# Antibody Fv mutants against a Streptomyces SH3 domain-containing protein

The binder covers a surface of the target, an SH3 domain-containing protein from Streptomyces, where strands rich in aromatic residues meet a short helical stretch and loops bearing acidic side chains.

Target sequence: MLGATVLTLGTILAATPVAGATDTVARDGRPAVENRGDFAVERSFTTWATNVNVRHNNADYARCNNSPSVANCPNVRGKVNPGESFEAWCQKRGSQTVGGNPYWVYIIRPNFSGWMASYYVDYPDHVLPDTPFC

Starting Fv: VH: QVQLVQSGAEVKKPGSSVKVSCKASGGTFKDVATHWVRQAPGQGLEYLGYIVASLEFLNYNEKFKGRVTITADKSTSTAYMELSSLRSEDTAVYYCARSKGRFPSDAFAYWGQGTMVTVSS VL: DVVMTQSPLSLPVTLGQPASISCRSSQSLLTSSGNNLLYWFQQRPGQSPRRLIYKASNRDSGVPDRFSGSGSGTDFTLKISRVEAEDVGVYYCMQGLEAPYTFGQGTKLEIK

A model of the two together, with the target as the first chain:
Amino acid sequence: MLGATVLTLGTILAATPVAGATDTVARDGRPAVENRGDFAVERSFTTWATNVNVRHNNADYARCNNSPSVANCPNVRGKVNPGESFEAWCQKRGSQTVGGNPYWVYIIRPNFSGWMASYYVDYPDHVLPDTPFC
Amino acid sequence: QVQLVQSGAEVKKPGSSVKVSCKASGGTFKDVATHWVRQAPGQGLEYLGYIVASLEFLNYNEKFKGRVTITADKSTSTAYMELSSLRSEDTAVYYCARSKGRFPSDAFAYWGQGTMVTVSS
Amino acid sequence: DVVMTQSPLSLPVTLGQPASISCRSSQSLLTSSGNNLLYWFQQRPGQSPRRLIYKASNRDSGVPDRFSGSGSGTDFTLKISRVEAEDVGVYYCMQGLEAPYTFGQGTKLEIK
Repeated sequence: MLGATVLTLGTILAATPVAGATDTVARDGRPAVENRGDFAVERSFTTWATNVNVRHNNADYARCNNSPSVANCPNVRGKVNPGESFEAWCQKRGSQTVGGNPYWVYIIRPNFSGWMASYYVDYPDHVLPDTPFC
Repeated sequence: QVQLVQSGAEVKKPGSSVKVSCKASGGTFKDVATHWVRQAPGQGLEYLGYIVASLEFLNYNEKFKGRVTITADKSTSTAYMELSSLRSEDTAVYYCARSKGRFPSDAFAYWGQGTMVTVSS
Repeated sequence: DVVMTQSPLSLPVTLGQPASISCRSSQSLLTSSGNNLLYWFQQRPGQSPRRLIYKASNRDSGVPDRFSGSGSGTDFTLKISRVEAEDVGVYYCMQGLEAPYTFGQGTKLEIK
């Protein structure tokens, strides 16, 4: 299954109305709708794997946030499964590569937030769309 | 609407620390970034780091790693920036700035009045 | 870090005339969603910075429509169609693509 773009949904923030859509040419050369901004709808994702850990460091937020990895983020805040959408807050390279993907994403669920290896995001590329770098 | 009120000016000696507060009123403190920026006299703006208290997410400018600590108290809607091992070069106005919400369109929408920190022997 | 370069650094302008400030980034600020993460701030003498423009071209509420932002990728411009006395101050661009967020050097606008 391809297309985090098909499954991108905002799940935590109340969506504010985006500006109305008009047909213009997108930056990739195709006809575009009017820019709707960076609302959470374009950053909602799912996972292809079961019981994916979402991690932080309860004793040292900075160590985890500065260089995401299992070692730097030892605390599991929660888990995600297929069909459970989450918002991507920001992404960066971590100190641990998972499945050949060096990127980690800070994700938001209703009851927890933390770092997830981007390898587990249901999206075909290492870098997630519409997700700013931290 | 949203107002950011910072603590008052401070005069410090080299080698000491300063902790500047930034209290938000009239909006939500959670799920938004509070940024810290400084400006030396007659100079431009320099970024220190940020905190998103509700997400337990913070980031420091690498230039200031080891000297800057950014914290927040959600119960009082107050963010703090502490700079240690002060030098004369740290003399600046320290600003907090706050996002309206979680997204780039919300970034740096509100600014505090600034806190002058003077480091002199 | 993304380097932001402003020009000019000093901008004397006659009242009622247009002004234009250039900002260049060391890397593209254009996201895959089509947004340019470029911001403009005004700092009047003795005051805190005030955001004027977000995402390259969007004016904040309460900002006069004589201010406009344009550009994409690495090259951006702030324009003031008719400079007024209250526009005196320093103007900064800033990239919002990645931390540490970085500012241009500032452009001091003065009435000549």

All structures and binding effects here are computed, and experiments would be needed to confirm them. Binder residues are marked VH or VL and numbered sequentially along each chain. Each mutant is built on the running best, initially the starting Fv.

## VH R102Y

This mutation replaces VH Arg102 in CDR-H3 with an uncharged aromatic residue. The starting Fv has no reliable placement on the target, so its contacts are unknown. Predicted binding is about the same. The mutant cannot be placed reliably either and is not kept.

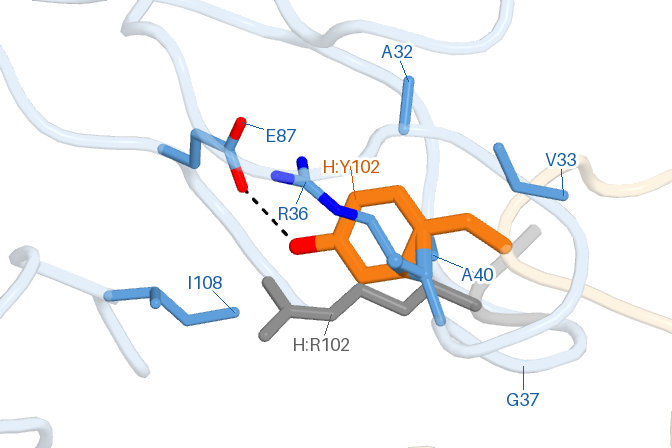
VH R102Y near target Arg36, Glu87 and Ile108, with the old side chain gray, the new one orange and target residues blue. In every panel, a dashed line is a polar contact in that particular model; only those that persist from model to model count as bonds in the text.

## VH P104D

VH Pro104 in CDR-H3, with no known partners, becomes a negatively charged aspartate. Predicted binding hardly changes. The docking stays uncertain, and the starting Fv remains the running best.

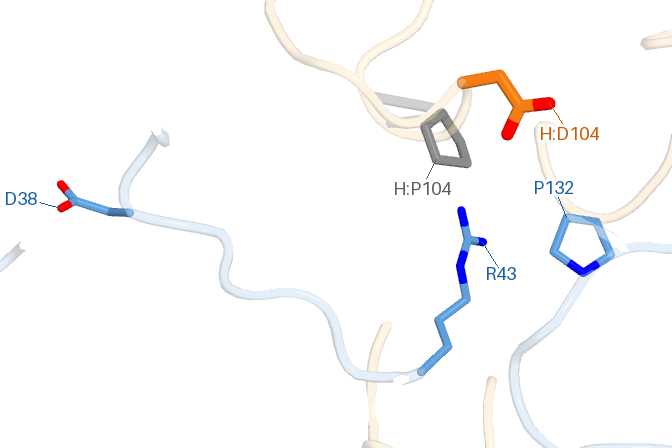
VH P104D with target Asp38, Arg43 and Pro132.

## VH N59P

Proline replaces VH Asn59 in CDR-H2, whose contacts are also undefined. The mutant is predicted to bind more weakly and is dropped. No dependable contacts explain this, although proline lacks a backbone NH and may distort the local structure.

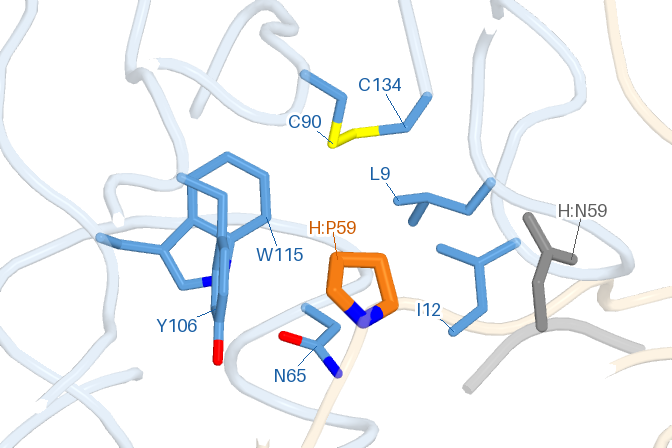
VH N59P with target Asn65, Cys90, Tyr106, Trp115 and Cys134.

## VH N59Y/F103K

VH Asn59 becomes tyrosine and VH Phe103 in CDR-H3 becomes lysine; neither original has established contacts. Expected binding stays level with the running best. VH Tyr59 only grazes target Asn66, as VH Lys103 does target Phe39, probably too lightly to matter. Neither mutation is kept.

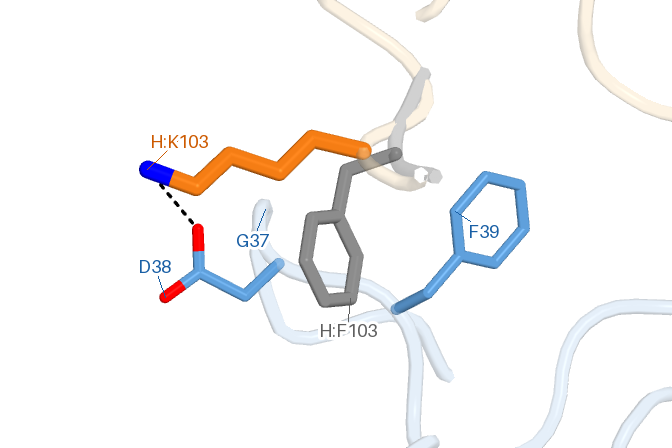
VH F103K with target Gly37, Asp38 and Phe39.

## VH Y50W/S105V

VH Tyr50 in CDR-H2 grows to tryptophan, and VH Ser105 in CDR-H3 becomes a nonpolar valine. Their original partners are unknown. Computed binding is essentially unchanged. The Fv still has no clear position on the target, and the pair is left behind.

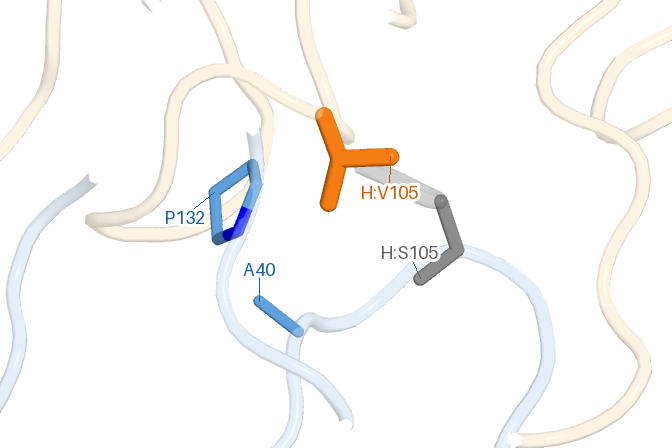
VH S105V with target Ala40 and Pro132.

## VH L58I/G101F

VH Leu58 in CDR-H2 becomes isoleucine and VH Gly101 in CDR-H3 becomes phenylalanine, again with no defined starting contacts. This mutant is predicted to bind more tightly and becomes the running best.

VH Ile58 rests against target Tyr61, and its backbone hydrogen-bonds to target Asn65. VH Phe101 makes no consistent contact. Isoleucine branches close to the backbone and may favor an extended conformation, while replacing glycine may stiffen CDR-H3. Because the mutations arrive together, neither can take the credit alone.

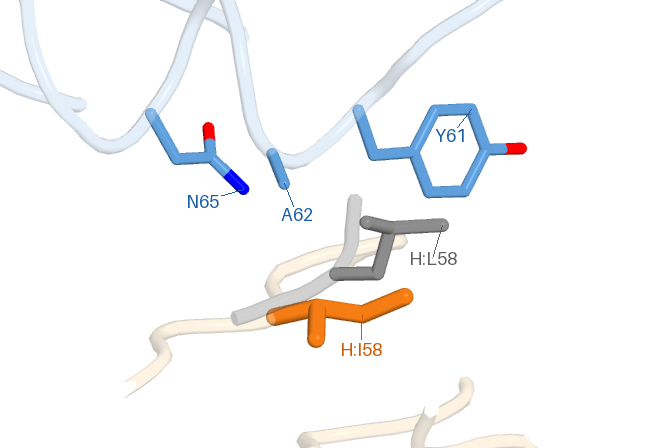
VH L58I with target Tyr61, Ala62 and Asn65.

## VH F57M

Methionine replaces VH Phe57 in CDR-H2, whose ring nestles among target Asn65, Trp89, Cys90, Tyr106, Trp115 and Cys134. The modelled interface deteriorates, so phenylalanine stays. The mutant has no reliable placement, suggesting that a flexible chain fills this aromatic pocket less well than a rigid ring.

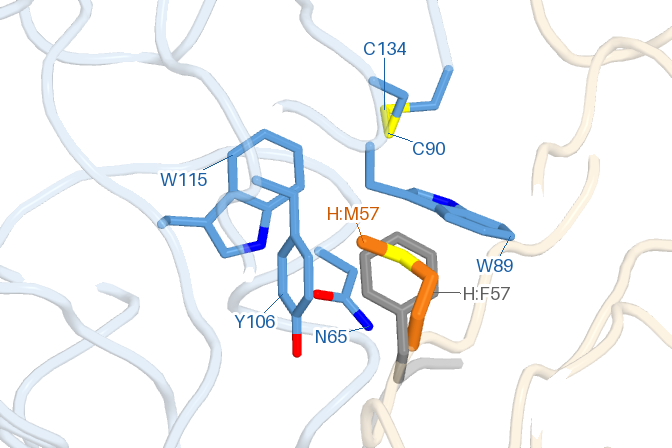
VH F57M with target Asn65, Trp89, Cys90, Tyr106, Trp115 and Cys134.

## VH E56G

VH Glu56 in CDR-H2 becomes glycine. The glutamate forms a salt bridge with target Arg77, lies against and hydrogen-bonds to target Tyr61, and bonds through its backbone to target His56. The mutant is predicted to bind far more weakly and is discarded. Its docking is uncertain, plausibly because glycine both removes the charge pairing and loosens the backbone.

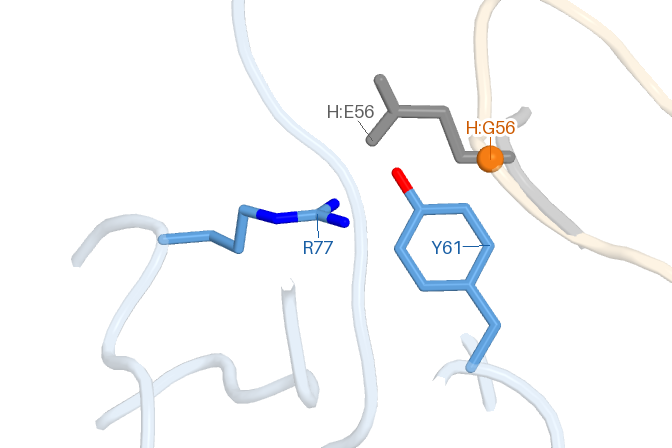
VH E56G with target Tyr61 and Arg77.

## VH I58L/VL S33R

VH Ile58, which contacts target Tyr61 and Asn65, reverts to leucine. VL Ser33 in CDR-L1, which hydrogen-bonds to target Asp130 through both side chain and backbone, becomes arginine. The modelled interface deteriorates, and the running best stands.

The new contacts cannot be assigned. Arginine could in principle pair with aspartate but may be too long here, and leucine may undo a helpful backbone preference. Either mutation could be responsible.

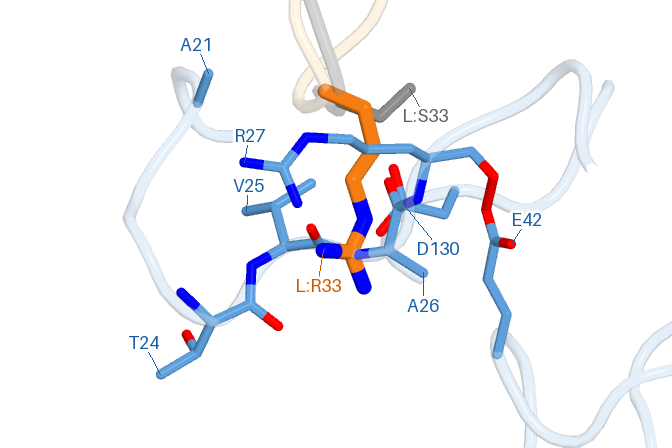
VL S33R with target Arg27, Glu42 and Asp130.

## VH I58T

Threonine replaces VH Ile58, the residue lying against target Tyr61 and backbone-bonded to target Asn65. Much weaker binding is predicted, and isoleucine is retained. The mutant finds no dependable position. Threonine branches like isoleucine but is smaller and polar, so branching alone seems insufficient; nonpolar bulk against the tyrosine probably matters too.

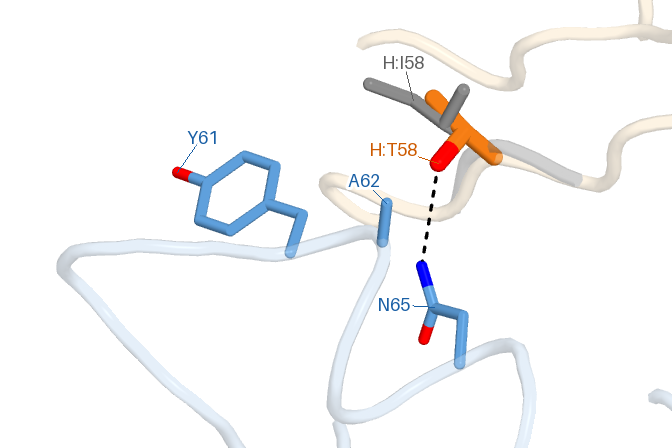
VH I58T with target Tyr61, Ala62 and Asn65.

## VH D31Y/P104Y

Tyrosines replace VH Asp31 in CDR-H1, which has no persistent target contact, and VH Pro104, which sits against target Trp89 and Pro132. The modelled interface deteriorates sharply, and both mutations are dropped. The placement becomes unreliable. A large ring may not fit where the compact proline sits, though a cost from VH D31Y cannot be excluded.

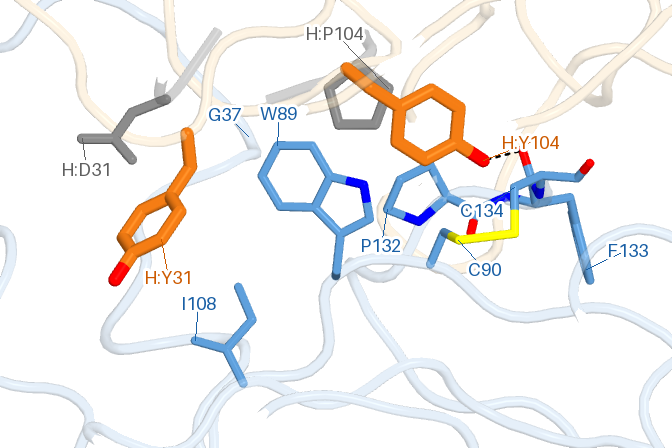
VH D31Y/P104Y with target Trp89, Ile108, Pro132 and Phe133.

## VH F57M/S105L

Methionine again replaces VH Phe57 in the target's aromatic pocket, while VH Ser105, which has no stable partner, becomes leucine. Predicted binding is about equal to that of the running best, which stays in place.

VH Met57 touches target Asn65, Tyr106 and Trp115 but misses target Trp89, Cys90 and Cys134. VH Leu105 reaches target Pro132. The Fv shifts: among other changes, VH Tyr50 gains a hydrogen bond to target Trp89, and VL Ser32 loses its bond to target Asp130. Since VH F57M alone weakens predicted binding, the leucine appears to compensate.

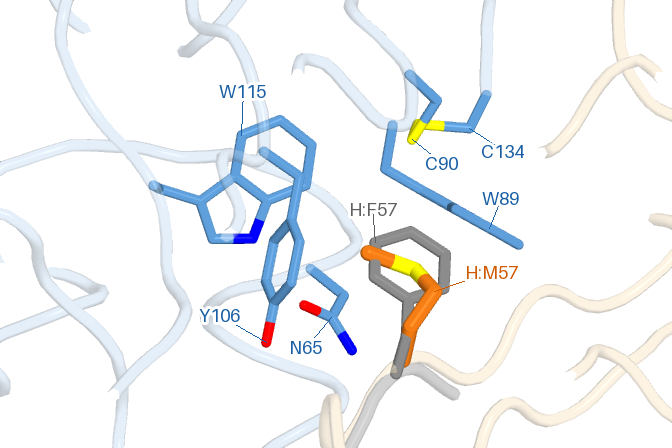
VH F57M with target Asn65, Trp89, Tyr106 and Trp115.

## VH S105L/VL T31F

VH Ser105 becomes leucine and VL Thr31 in CDR-L1 becomes phenylalanine. Neither small polar residue engages the target consistently. The modelled interface improves, making this mutant the running best.

VH Leu105 meets target Pro132, and VL Phe31 lies along target Asp130, Thr131 and Pro132. The Fv moves, bringing VH Phe103 against target Ala40 and VL Tyr54 against target Asp38. Burying more of the proline-bearing loop likely helps, though each mutation's share is unresolved.

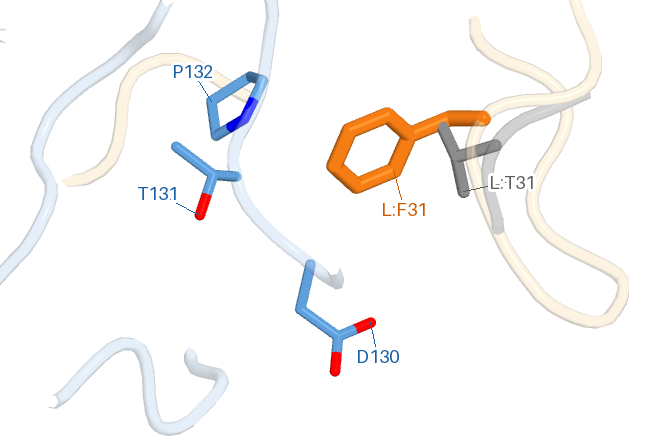
VL T31F with target Asp130, Thr131 and Pro132.

## VH F29S

Serine replaces VH Phe29 in CDR-H1, which makes no lasting contact with the target. The mutant is predicted to bind far more tightly and becomes the running best.

VH Ser29 has no lasting contact either, but the Fv repositions. VH Ile58 gains contact with target Ala62, while VH Asn59 and the VH Tyr60 backbone hydrogen-bond to target Asn66. Hydrogen bonds from VH Leu55 to target Ser113 and from VH Asn59 to target Cys134 disappear, as does the contact of VH Arg102 with target Trp89. The effect seems indirect: removing a bulky ring may let neighboring CDR-H2 settle differently.

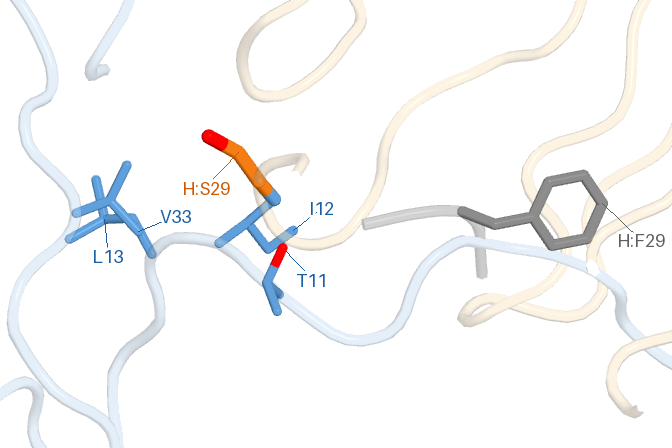
VH F29S with target Thr11, Ile12, Leu13 and Val33.

## VH F29S/L58I/G101F/S105L with VL T31F

This combination is the best design overall. It has a confidently modelled interface and is predicted to bind far more tightly than the starting Fv.

Final Fv: VH: QVQLVQSGAEVKKPGSSVKVSCKASGGTSKDVATHWVRQAPGQGLEYLGYIVASLEFINYNEKFKGRVTITADKSTSTAYMELSSLRSEDTAVYYCARSKFRFPLDAFAYWGQGTMVTVSS VL: DVVMTQSPLSLPVTLGQPASISCRSSQSLLFSSGNNLLYWFQQRPGQSPRRLIYKASNRDSGVPDRFSGSGSGTDFTLKISRVEAEDVGVYYCMQGLEAPYTFGQGTKLEIK

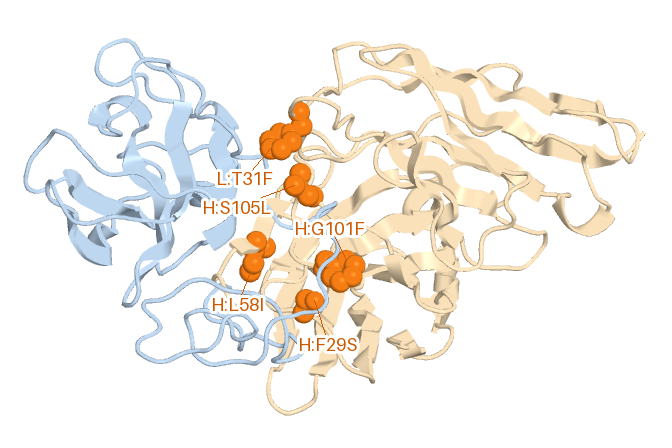
The final complex, with the target pale blue, the binder pale orange and side chains that differ from the start as orange spheres.

## What the predictions favor

The predictions favor an interface anchored by CDR-H2. It uses an acidic VH Glu56 facing target Arg77, an aromatic VH Phe57 among target Trp89, Tyr106 and Trp115, and a branched, nonpolar VH Ile58 against target Tyr61. Nearby, VH Asn59, Tyr60 and Glu62 hydrogen-bond to target Asn66.

Around target Pro132, they favor nonpolar cover from compact VH Pro104 and the larger VH Leu105 and VL Phe31. In the final model, VH Phe101 also reaches target Asn35 and Phe39, and VH Arg102 pairs with target Glu87. At VH position 29, a small serine is preferred to phenylalanine despite making no steady contact.

The predictions argue against glycine at VH 56, methionine alone at VH 57, threonine at VH 58 and, in the starting Fv, proline at VH 59. Tyrosines at VH 31 and 104 and arginine at VL 33 also look unfavorable, although each appears only alongside another mutation.